The binder covers a surface built from several helices and the loops between them, where a nonpolar patch of proline, valine and leucine is bordered by arginines on two sides and by a few acidic and amide side chains. The target is a MarR family transcriptional regulator from Sphingomonas, and the binder is a three-helix minibinder of 92 residues. Structures and binding changes alike are a computational model's predictions; none of them has been observed in an experiment.

Target sequence: MDFYSVQDFAPDCSIGFLGRQIHQMGGQSLEPLFVEEGLTHTQWSAMIAIWFGRGNTCATLARDMAHDKGAMTRLVDTLENNGWVARTRSVEDRRIVHLALTDAGRVVALRCRDRVIERWNRWLKDWKPDEVTTLISLMQKLRATMEADAVDGRAGGGGQSA
Starting binder sequence: SETIEEEIEEGMEAAEAKLKKPADDEDPEEYVKKREKIFENNIKEFDEVIEDLEEKGDEESLELAENFKQNKEIYEKAKDRLIDALKKQVAQ

The predicted pose of the binder on its target:
Amino acid sequence: MDFYSVQDFAPDCSIGFLGRQIHQMGGQSLEPLFVEEGLTHTQWSAMIAIWFGRGNTCATLARDMAHDKGAMTRLVDTLENNGWVARTRSVEDRRIVHLALTDAGRVVALRCRDRVIERWNRWLKDWKPDEVTTLISLMQKLRATMEADAVDGRAGGGGQSA
Amino acid sequence: SETIEEEIEEGMEAAEAKLKKPADDEDPEEYVKKREKIFENNIKEFDEVIEDLEEKGDEESLELAENFKQNKEIYEKAKDRLIDALKKQVAQ
């Protein structure tokens, strides 16, 4: 089924455009909270991904965050230099370098998480809980659809922007 | 809040209210200097990411670079206000 047509495709009903706007507005509103802790939003996002086990090497972390691997390596260097992330070599394959939060990194990352939760709860305070749950579920479904399409088209690649 | 600018302002005010003071045995001027260095390094990181993305030059990379530029601008404003507030606290 074709949902969008040339006549009906507009920014206010474009999933891609709305997603970018929401992400940008959220990032702008949250950035001052990260500055106080000496972090950037991207640094905090990487630390949270490490903490929740969504990426434990620079390569997997870059993939999870849709970020360039070279830029991720430099970001992790910064986190290590600040004492928030530790690198260790895998015993089983010494070519693999694993990432983990230090105790100081965990404290900072979770303190920022609490502030992020407070801000999101403020934005959602007048929403019905099932509206929030439904939105999350539909966003997860879209992400899974896009992931499946990327696997099917891996030889051809393709932008997912818009 | 009514606009994104109001949300940013509220975040900056909240960050200022929670601003950490140097410990009693810590040199206040060195504490400020350490904070400034952290912010300078983070700004360099923004610049490096932006430059890398602009060198790649494809449409997706250029769009992402623009988003990083916008976030960098907010970071600089927040950093300037926090450093100014910290210097005032330390001077008391």

In the starting model, helix 1 of the binder runs past target M25, Q28 and P32, with E7 and E10 facing the arginines R119 and R122. Helix 2 follows the loop at G38 and T40, then reaches target R74 through E48 and D52. Helix 3 lays Y75, A78 and L82 over the nonpolar patch around target V35.

The first variant carries E45→K, in helix 2. E45 hydrogen-bonds to target Q43 and packs against L75. Curator note: with E45→K in place, the binder plausibly binds the target worse, so the starting design remains the running best. The model gives no trustworthy placement for K45, so its contacts can't be read. A likely reason is charge, since the lysine puts a positive group in the neighborhood of target R74.

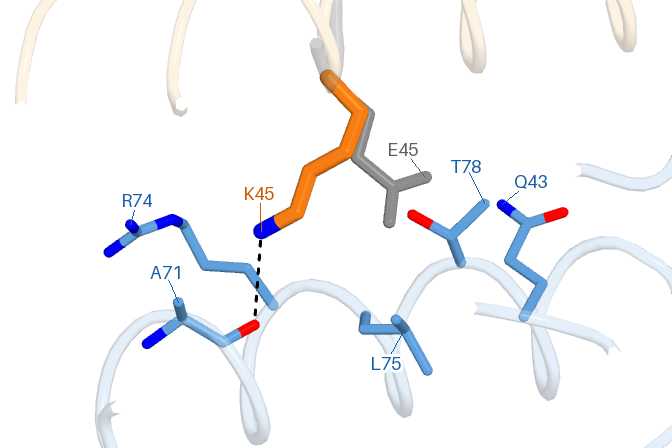
Close-up of E45→K, with the old side chain in gray, the new one in orange and target residues Q43, A71, R74, L75 and T78 in blue. The close-ups each come from a single predicted structure, whose polar contacts are dashed; only those that persist from model to model count as bonds in the text.

Next comes Y75→F, in helix 3. Y75 sits over the nonpolar patch, touching target E31, V35, L39 and T40. The modeled complex suggests that Y75→F, versus the running best, loosens binding to the target, and the starting design stays in place. F75 isn't placed confidently either. The mutation keeps the aromatic ring and removes only the hydroxyl, so that polar group probably matters here.

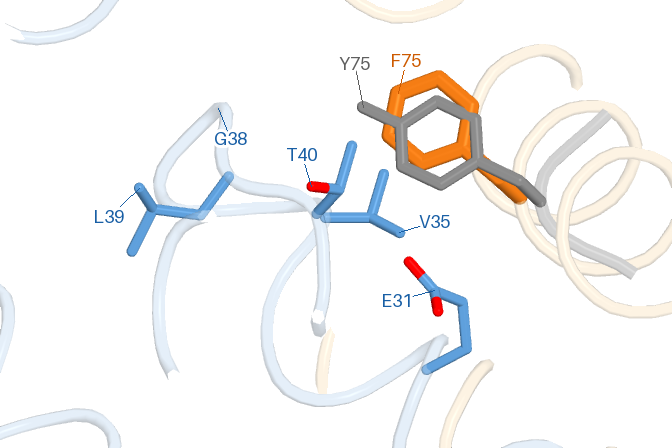
Close-up of Y75→F with target residues E31, V35, G38, L39 and T40.

I4→S changes the first turn of helix 1, where I4 packs against target M25 and Q28. Against the target, the I4→S variant is predicted to perform on par with the running best, which is kept. S4 makes only faint contact with M25, Q28 and S29, as expected of a smaller, polar side chain. Nearby, E7 gives up its salt bridges with target R119 and R122 and hydrogen-bonds to S29 instead. The rearrangement appears to carry little net cost.

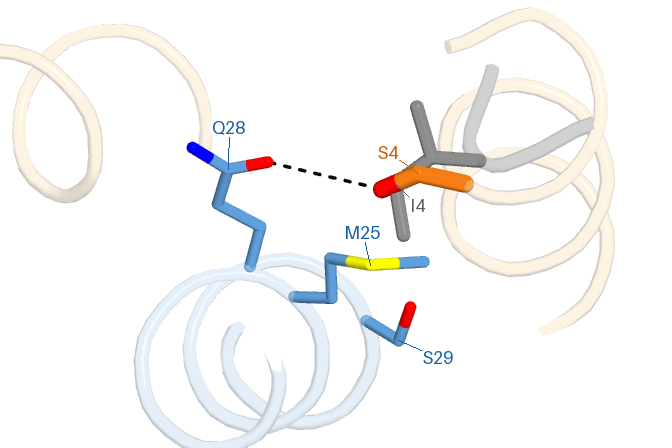
Close-up of I4→S with target residues M25, Q28 and S29.

R35→K is in helix 2, where R35 hydrogen-bonds to the backbone of target E36. The mutation probably makes no difference to binding, and the starting design is still the one to build on. K35 keeps the positive charge but only grazes E36, and the salt bridge between binder K20 and target E37 disappears as well. Neither loss seems to weigh much in the prediction.

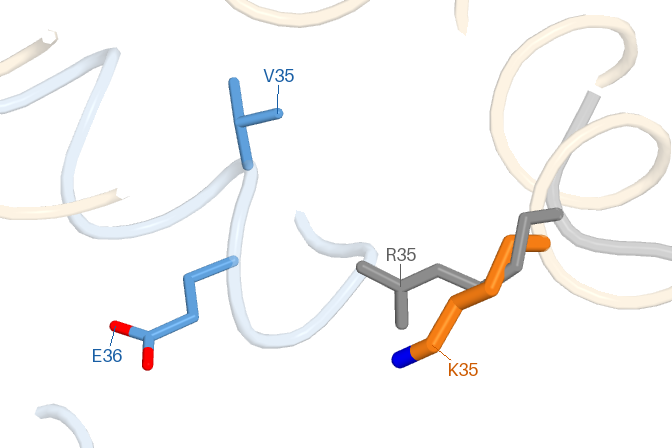
Close-up of R35→K with target residues V35 and E36.

The same position is then changed to glutamine, R35→Q, replacing the same hydrogen bond to the E36 backbone. Benchmarked against the running best, the R35→Q variant ranks lower for predicted binding and is dropped. Q35 has no reliable modeled position, and the contacts offer no explanation for the drop.

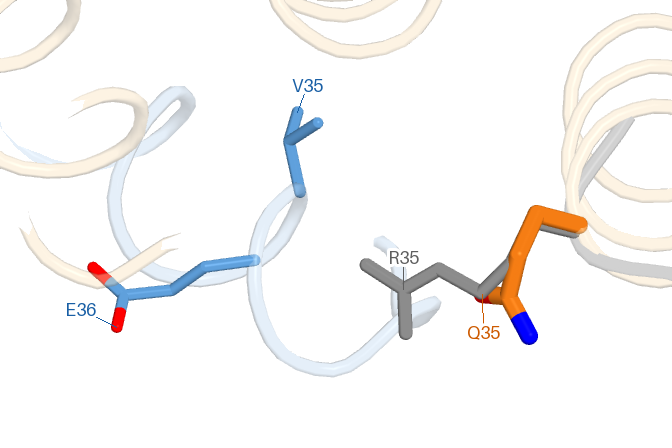
Close-up of R35→Q with target residues V35 and E36.

K18→R is in helix 1. K18 makes no favorable contact in the starting model; its positive charge simply lies close to that of target R115. With K18→R in place, a curator would note, the binder plausibly binds the target better, and by a large margin, so this variant becomes the running best. R18 now forms a salt bridge with target E36 and packs against E36 and R115, though it is still near R115's like charge. E7 again trades R119 and R122 for a hydrogen bond to S29, and K20 loses E37. The new ionic contact with E36 is the most likely source of the gain.

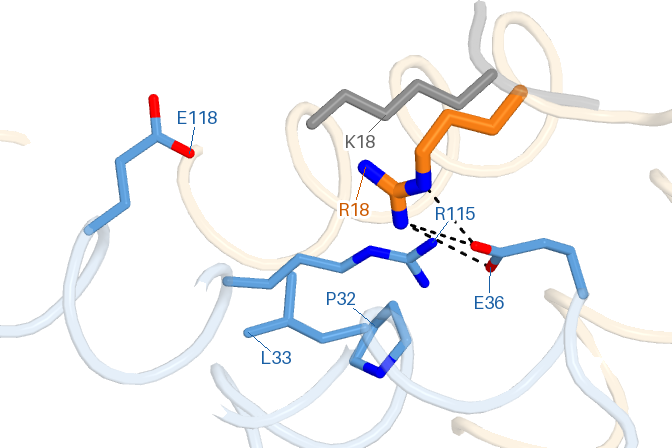
Close-up of K18→R with target residues P32, L33, E36, R115 and E118.

Helix 3 is revisited with Y75→D, in the K18→R background. Y75 packs against target E31, V35 and T40. The modeled complex suggests that Y75→D, versus the running best, loosens binding to the target severely, and the K18→R design is retained. D75 has no dependable placement. A small, charged side chain is a poor substitute for an aromatic one over a largely nonpolar patch, and its negative charge would also sit near target E31.

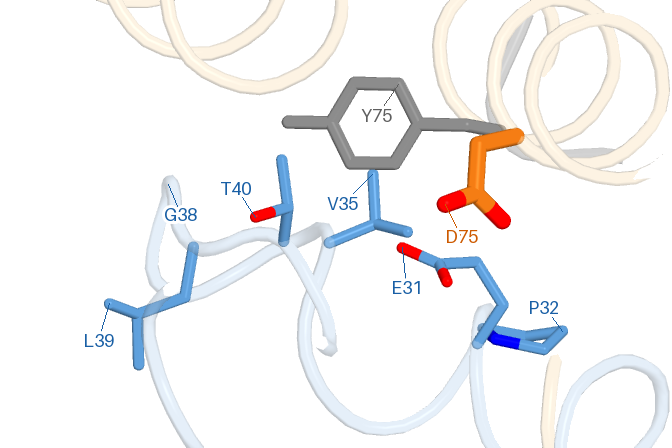
Close-up of Y75→D, with the variant laid onto the earlier design's pose, and target residues E31, P32, V35, G38, L39 and T40.

E10→V, in helix 1, replaces a glutamate that forms a salt bridge with target R122. Against the target, the E10→V variant is predicted to perform worse than the running best, which doesn't change. V10 packs against R119 instead. Around it, E7 leaves S29 for a salt bridge with R119, R18 swaps E36 for E118, and A78 touches P32. The likeliest reason is the loss of a negative charge facing an arginine-rich part of the target.

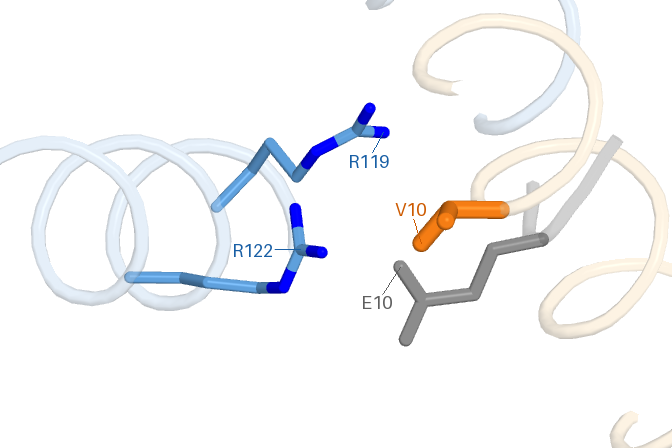
Close-up of E10→V with target residues R119 and R122.

E45→N returns to the helix 2 position that hydrogen-bonds to target Q43 and packs against L75. It probably makes no difference to binding, and the running best is unchanged. N45 has only weak contact with Q43, R74 and L75. Taken with the lysine variant, this suggests that a neutral polar side chain is acceptable beside R74 while a positive one is not.

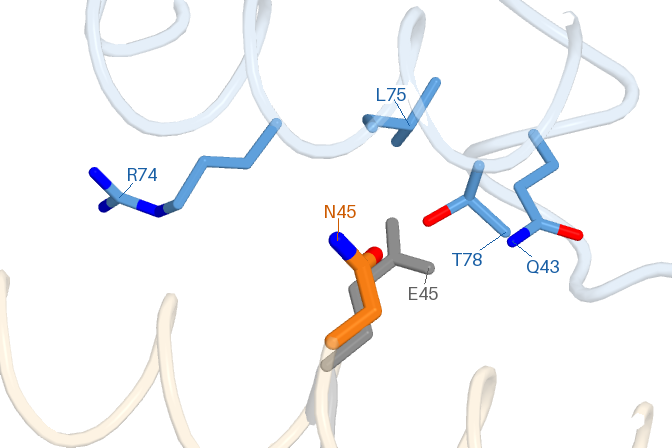
Close-up of E45→N with target residues Q43, R74, L75 and T78.

R35→F takes up position 35 once more, again replacing the arginine that hydrogen-bonds to the backbone of target E36. Benchmarked against the running best, the R35→F variant ranks higher for predicted binding, and it is carried forward. Yet F35 itself holds no lasting contact with the target. The changes are elsewhere: I38 packs against target N82, N41 hydrogen-bonds to N82 and F39 packs against G38, while N67, Q70 and I74 lose contacts with Q24, Q28 and P32. Any benefit is therefore probably indirect, and the contacts don't settle how it arises.

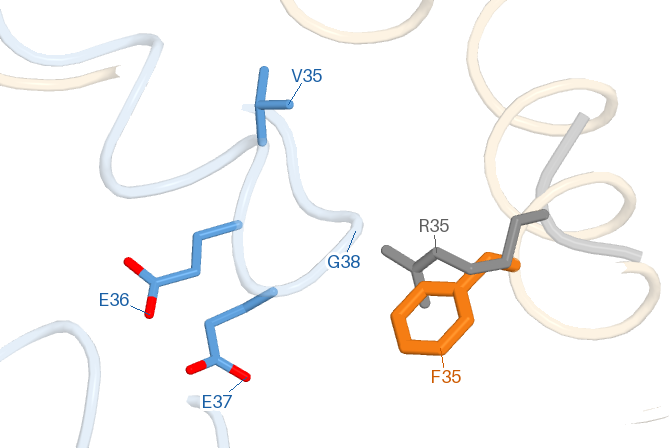
Close-up of R35→F with target residues V35, E36, E37 and G38.

V49→A shortens a helix 2 side chain that packs against target A71 and R74. Curator note: the binder carrying V49→A plausibly binds the target worse, so the R35→F design stays the running best. A49 has no steady contact with the target. E45 and Q70 pick up hydrogen bonds to T40 and Q28, but the contacts of I38 and N41 with N82, and of F39 with G38, are lost. Alanine is probably too small to fill the space that valine occupies.

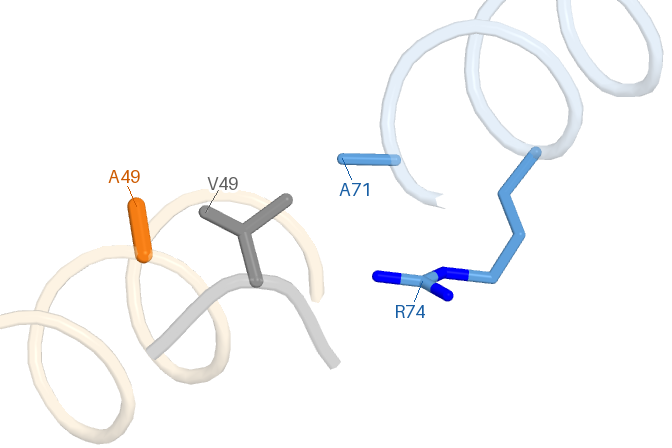
Close-up of V49→A with target residues A71 and R74.

D52→E lengthens an acidic side chain in helix 2 that forms a salt bridge with target R74. The modeled complex suggests that this mutation, versus the running best, loosens binding to the target, and it is not kept. E52 still pairs with R74, but its negative charge now also lies close to target D68, and that repulsion may explain the loss.

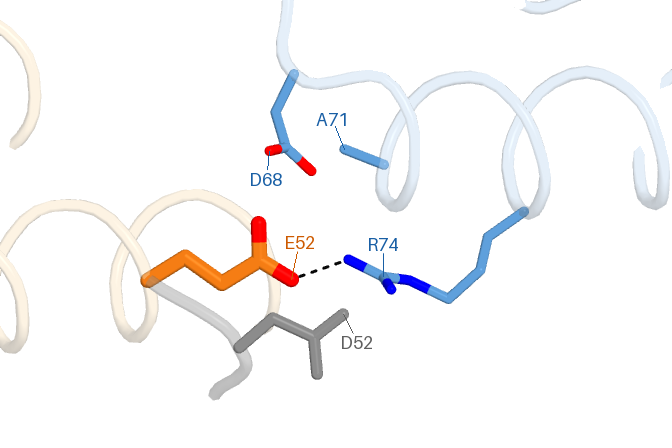
Close-up of D52→E with target residues D68, A71 and R74.

F68→Y adds a hydroxyl to a helix 3 side chain that has only slight contact with target H67 and A71. Against the target, the F68→Y variant is predicted to perform better than the running best and takes its place. Y68 hydrogen-bonds to H67, while binder E63 loses its salt bridge with target R20. The new polar contact is the probable reason, and it seems to outweigh that loss.

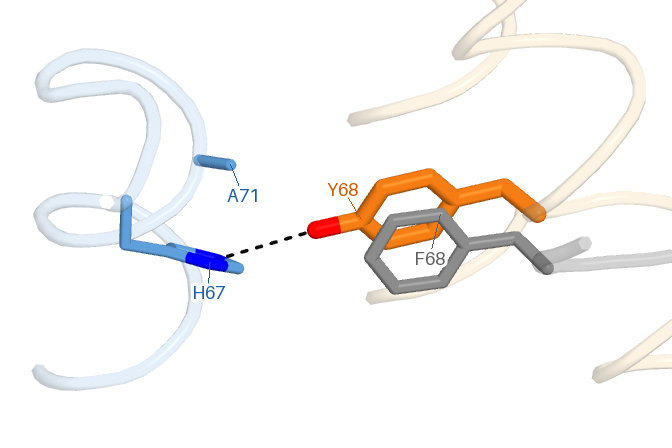
Close-up of F68→Y with target residues H67 and A71.

V49→D tests a charged side chain where V49 packs against target A71 and R74. It probably impairs binding, and the F68→Y design remains the running best. D49 does form a salt bridge with R74, E7 hydrogen-bonds to W123 and N42 packs against T40. In exchange, I38 loses N82 and W84, N41 loses N82, and D52 comes close to the like charge of D68. As with alanine, valine's nonpolar bulk is missing, and the added salt bridge doesn't appear to make up for it.

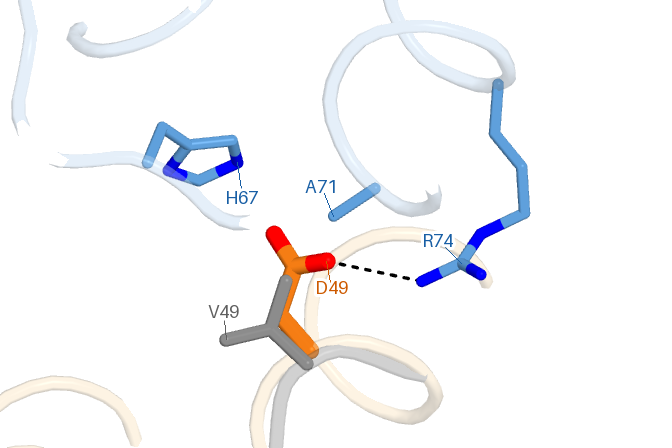
Close-up of V49→D, with the old binder laid onto the new pose, and target residues H67, A71 and R74.

E48→D shortens another helix 2 acid, one that packs against target R74 and forms a salt bridge with it. Benchmarked against the running best, the E48→D variant ranks equally for predicted binding, and E48 is kept. D48 makes the same two contacts, which fits the unchanged result.

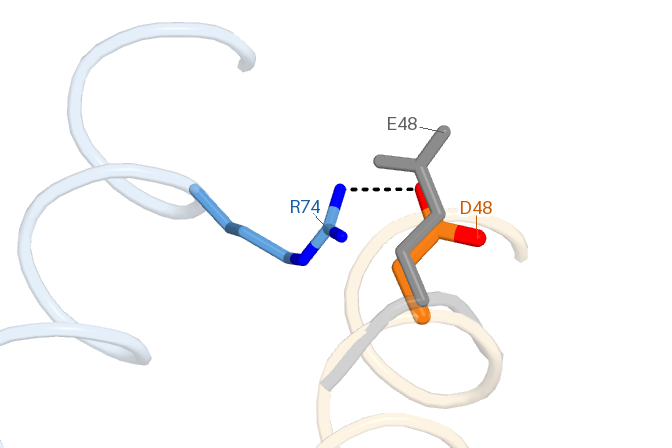
Close-up of E48→D with target residue R74.

M12→Y, in helix 1, replaces a methionine that packs against target P32. With M12→Y in place, a curator would note, the binder plausibly binds the target the same, and M12 is kept. Y12 packs against P32 too. E7 gains a hydrogen bond to W123 and I4 loses Q28, with no clear net effect.

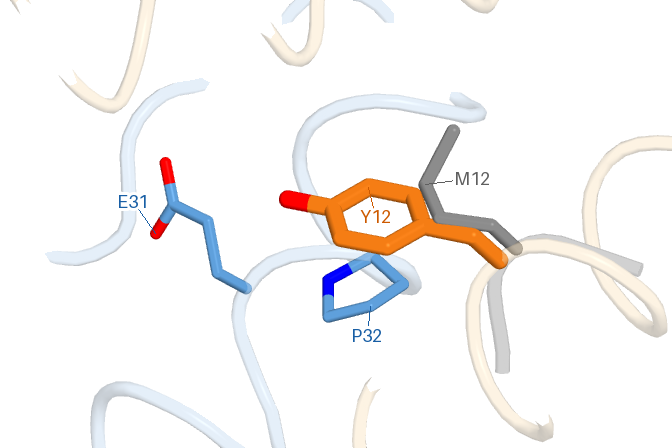
Close-up of M12→Y with target residues E31 and P32.

The overall best is therefore the design carrying K18→R, R35→F and F68→Y, which is predicted to bind far better than the starting binder.

Final binder sequence: SETIEEEIEEGMEAAEARLKKPADDEDPEEYVKKFEKIFENNIKEFDEVIEDLEEKGDEESLELAENYKQNKEIYEKAKDRLIDALKKQVAQ

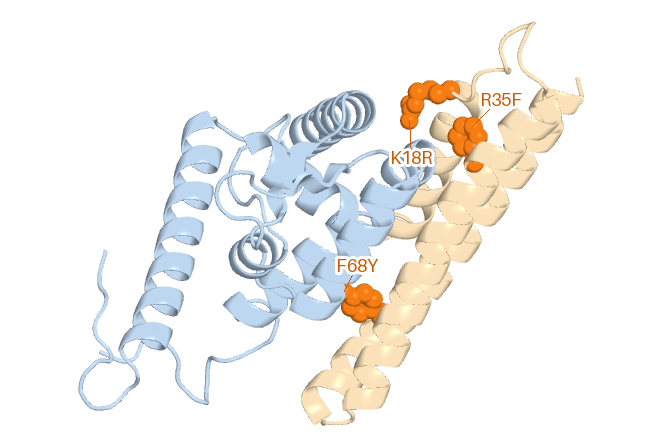
The whole final complex, with the target in pale blue, the binder in pale orange and the side chains that differ from the start shown as orange spheres.

Taken together, the predictions favor a binder that matches charge closely and keeps its nonpolar contacts well filled. Near target E36, position 18 does better with arginine than with lysine. Around target R74, the binder wants acids at 48 and 52: either acid serves at 48, but aspartate is preferred at 52, where glutamate comes near D68. Between them, position 49 wants valine's nonpolar bulk, and neither alanine nor a new salt bridge replaces it. Position 45 accepts glutamate or asparagine but not lysine.

Over the patch around target V35 and L39, position 75 wants a tyrosine, with both its ring and its hydroxyl. Tyrosine also suits position 68, beside target H67. At position 10, glutamate facing R122 is favored over valine. Positions 4 and 12 look more forgiving, since the single substitution tried at each changes little. Position 35 favors phenylalanine, tolerates lysine and does poorly with glutamine, a pattern the contacts don't explain, so it is a weak basis for a general rule. I38, N42, F46, A78 and L82 also touch the target in the final model, but none was varied, so their importance is inferred from contact alone.

The main things to avoid are positive charge beside R74, negative charge crowding D68 or E31, and small or charged side chains where the target offers a nonpolar surface.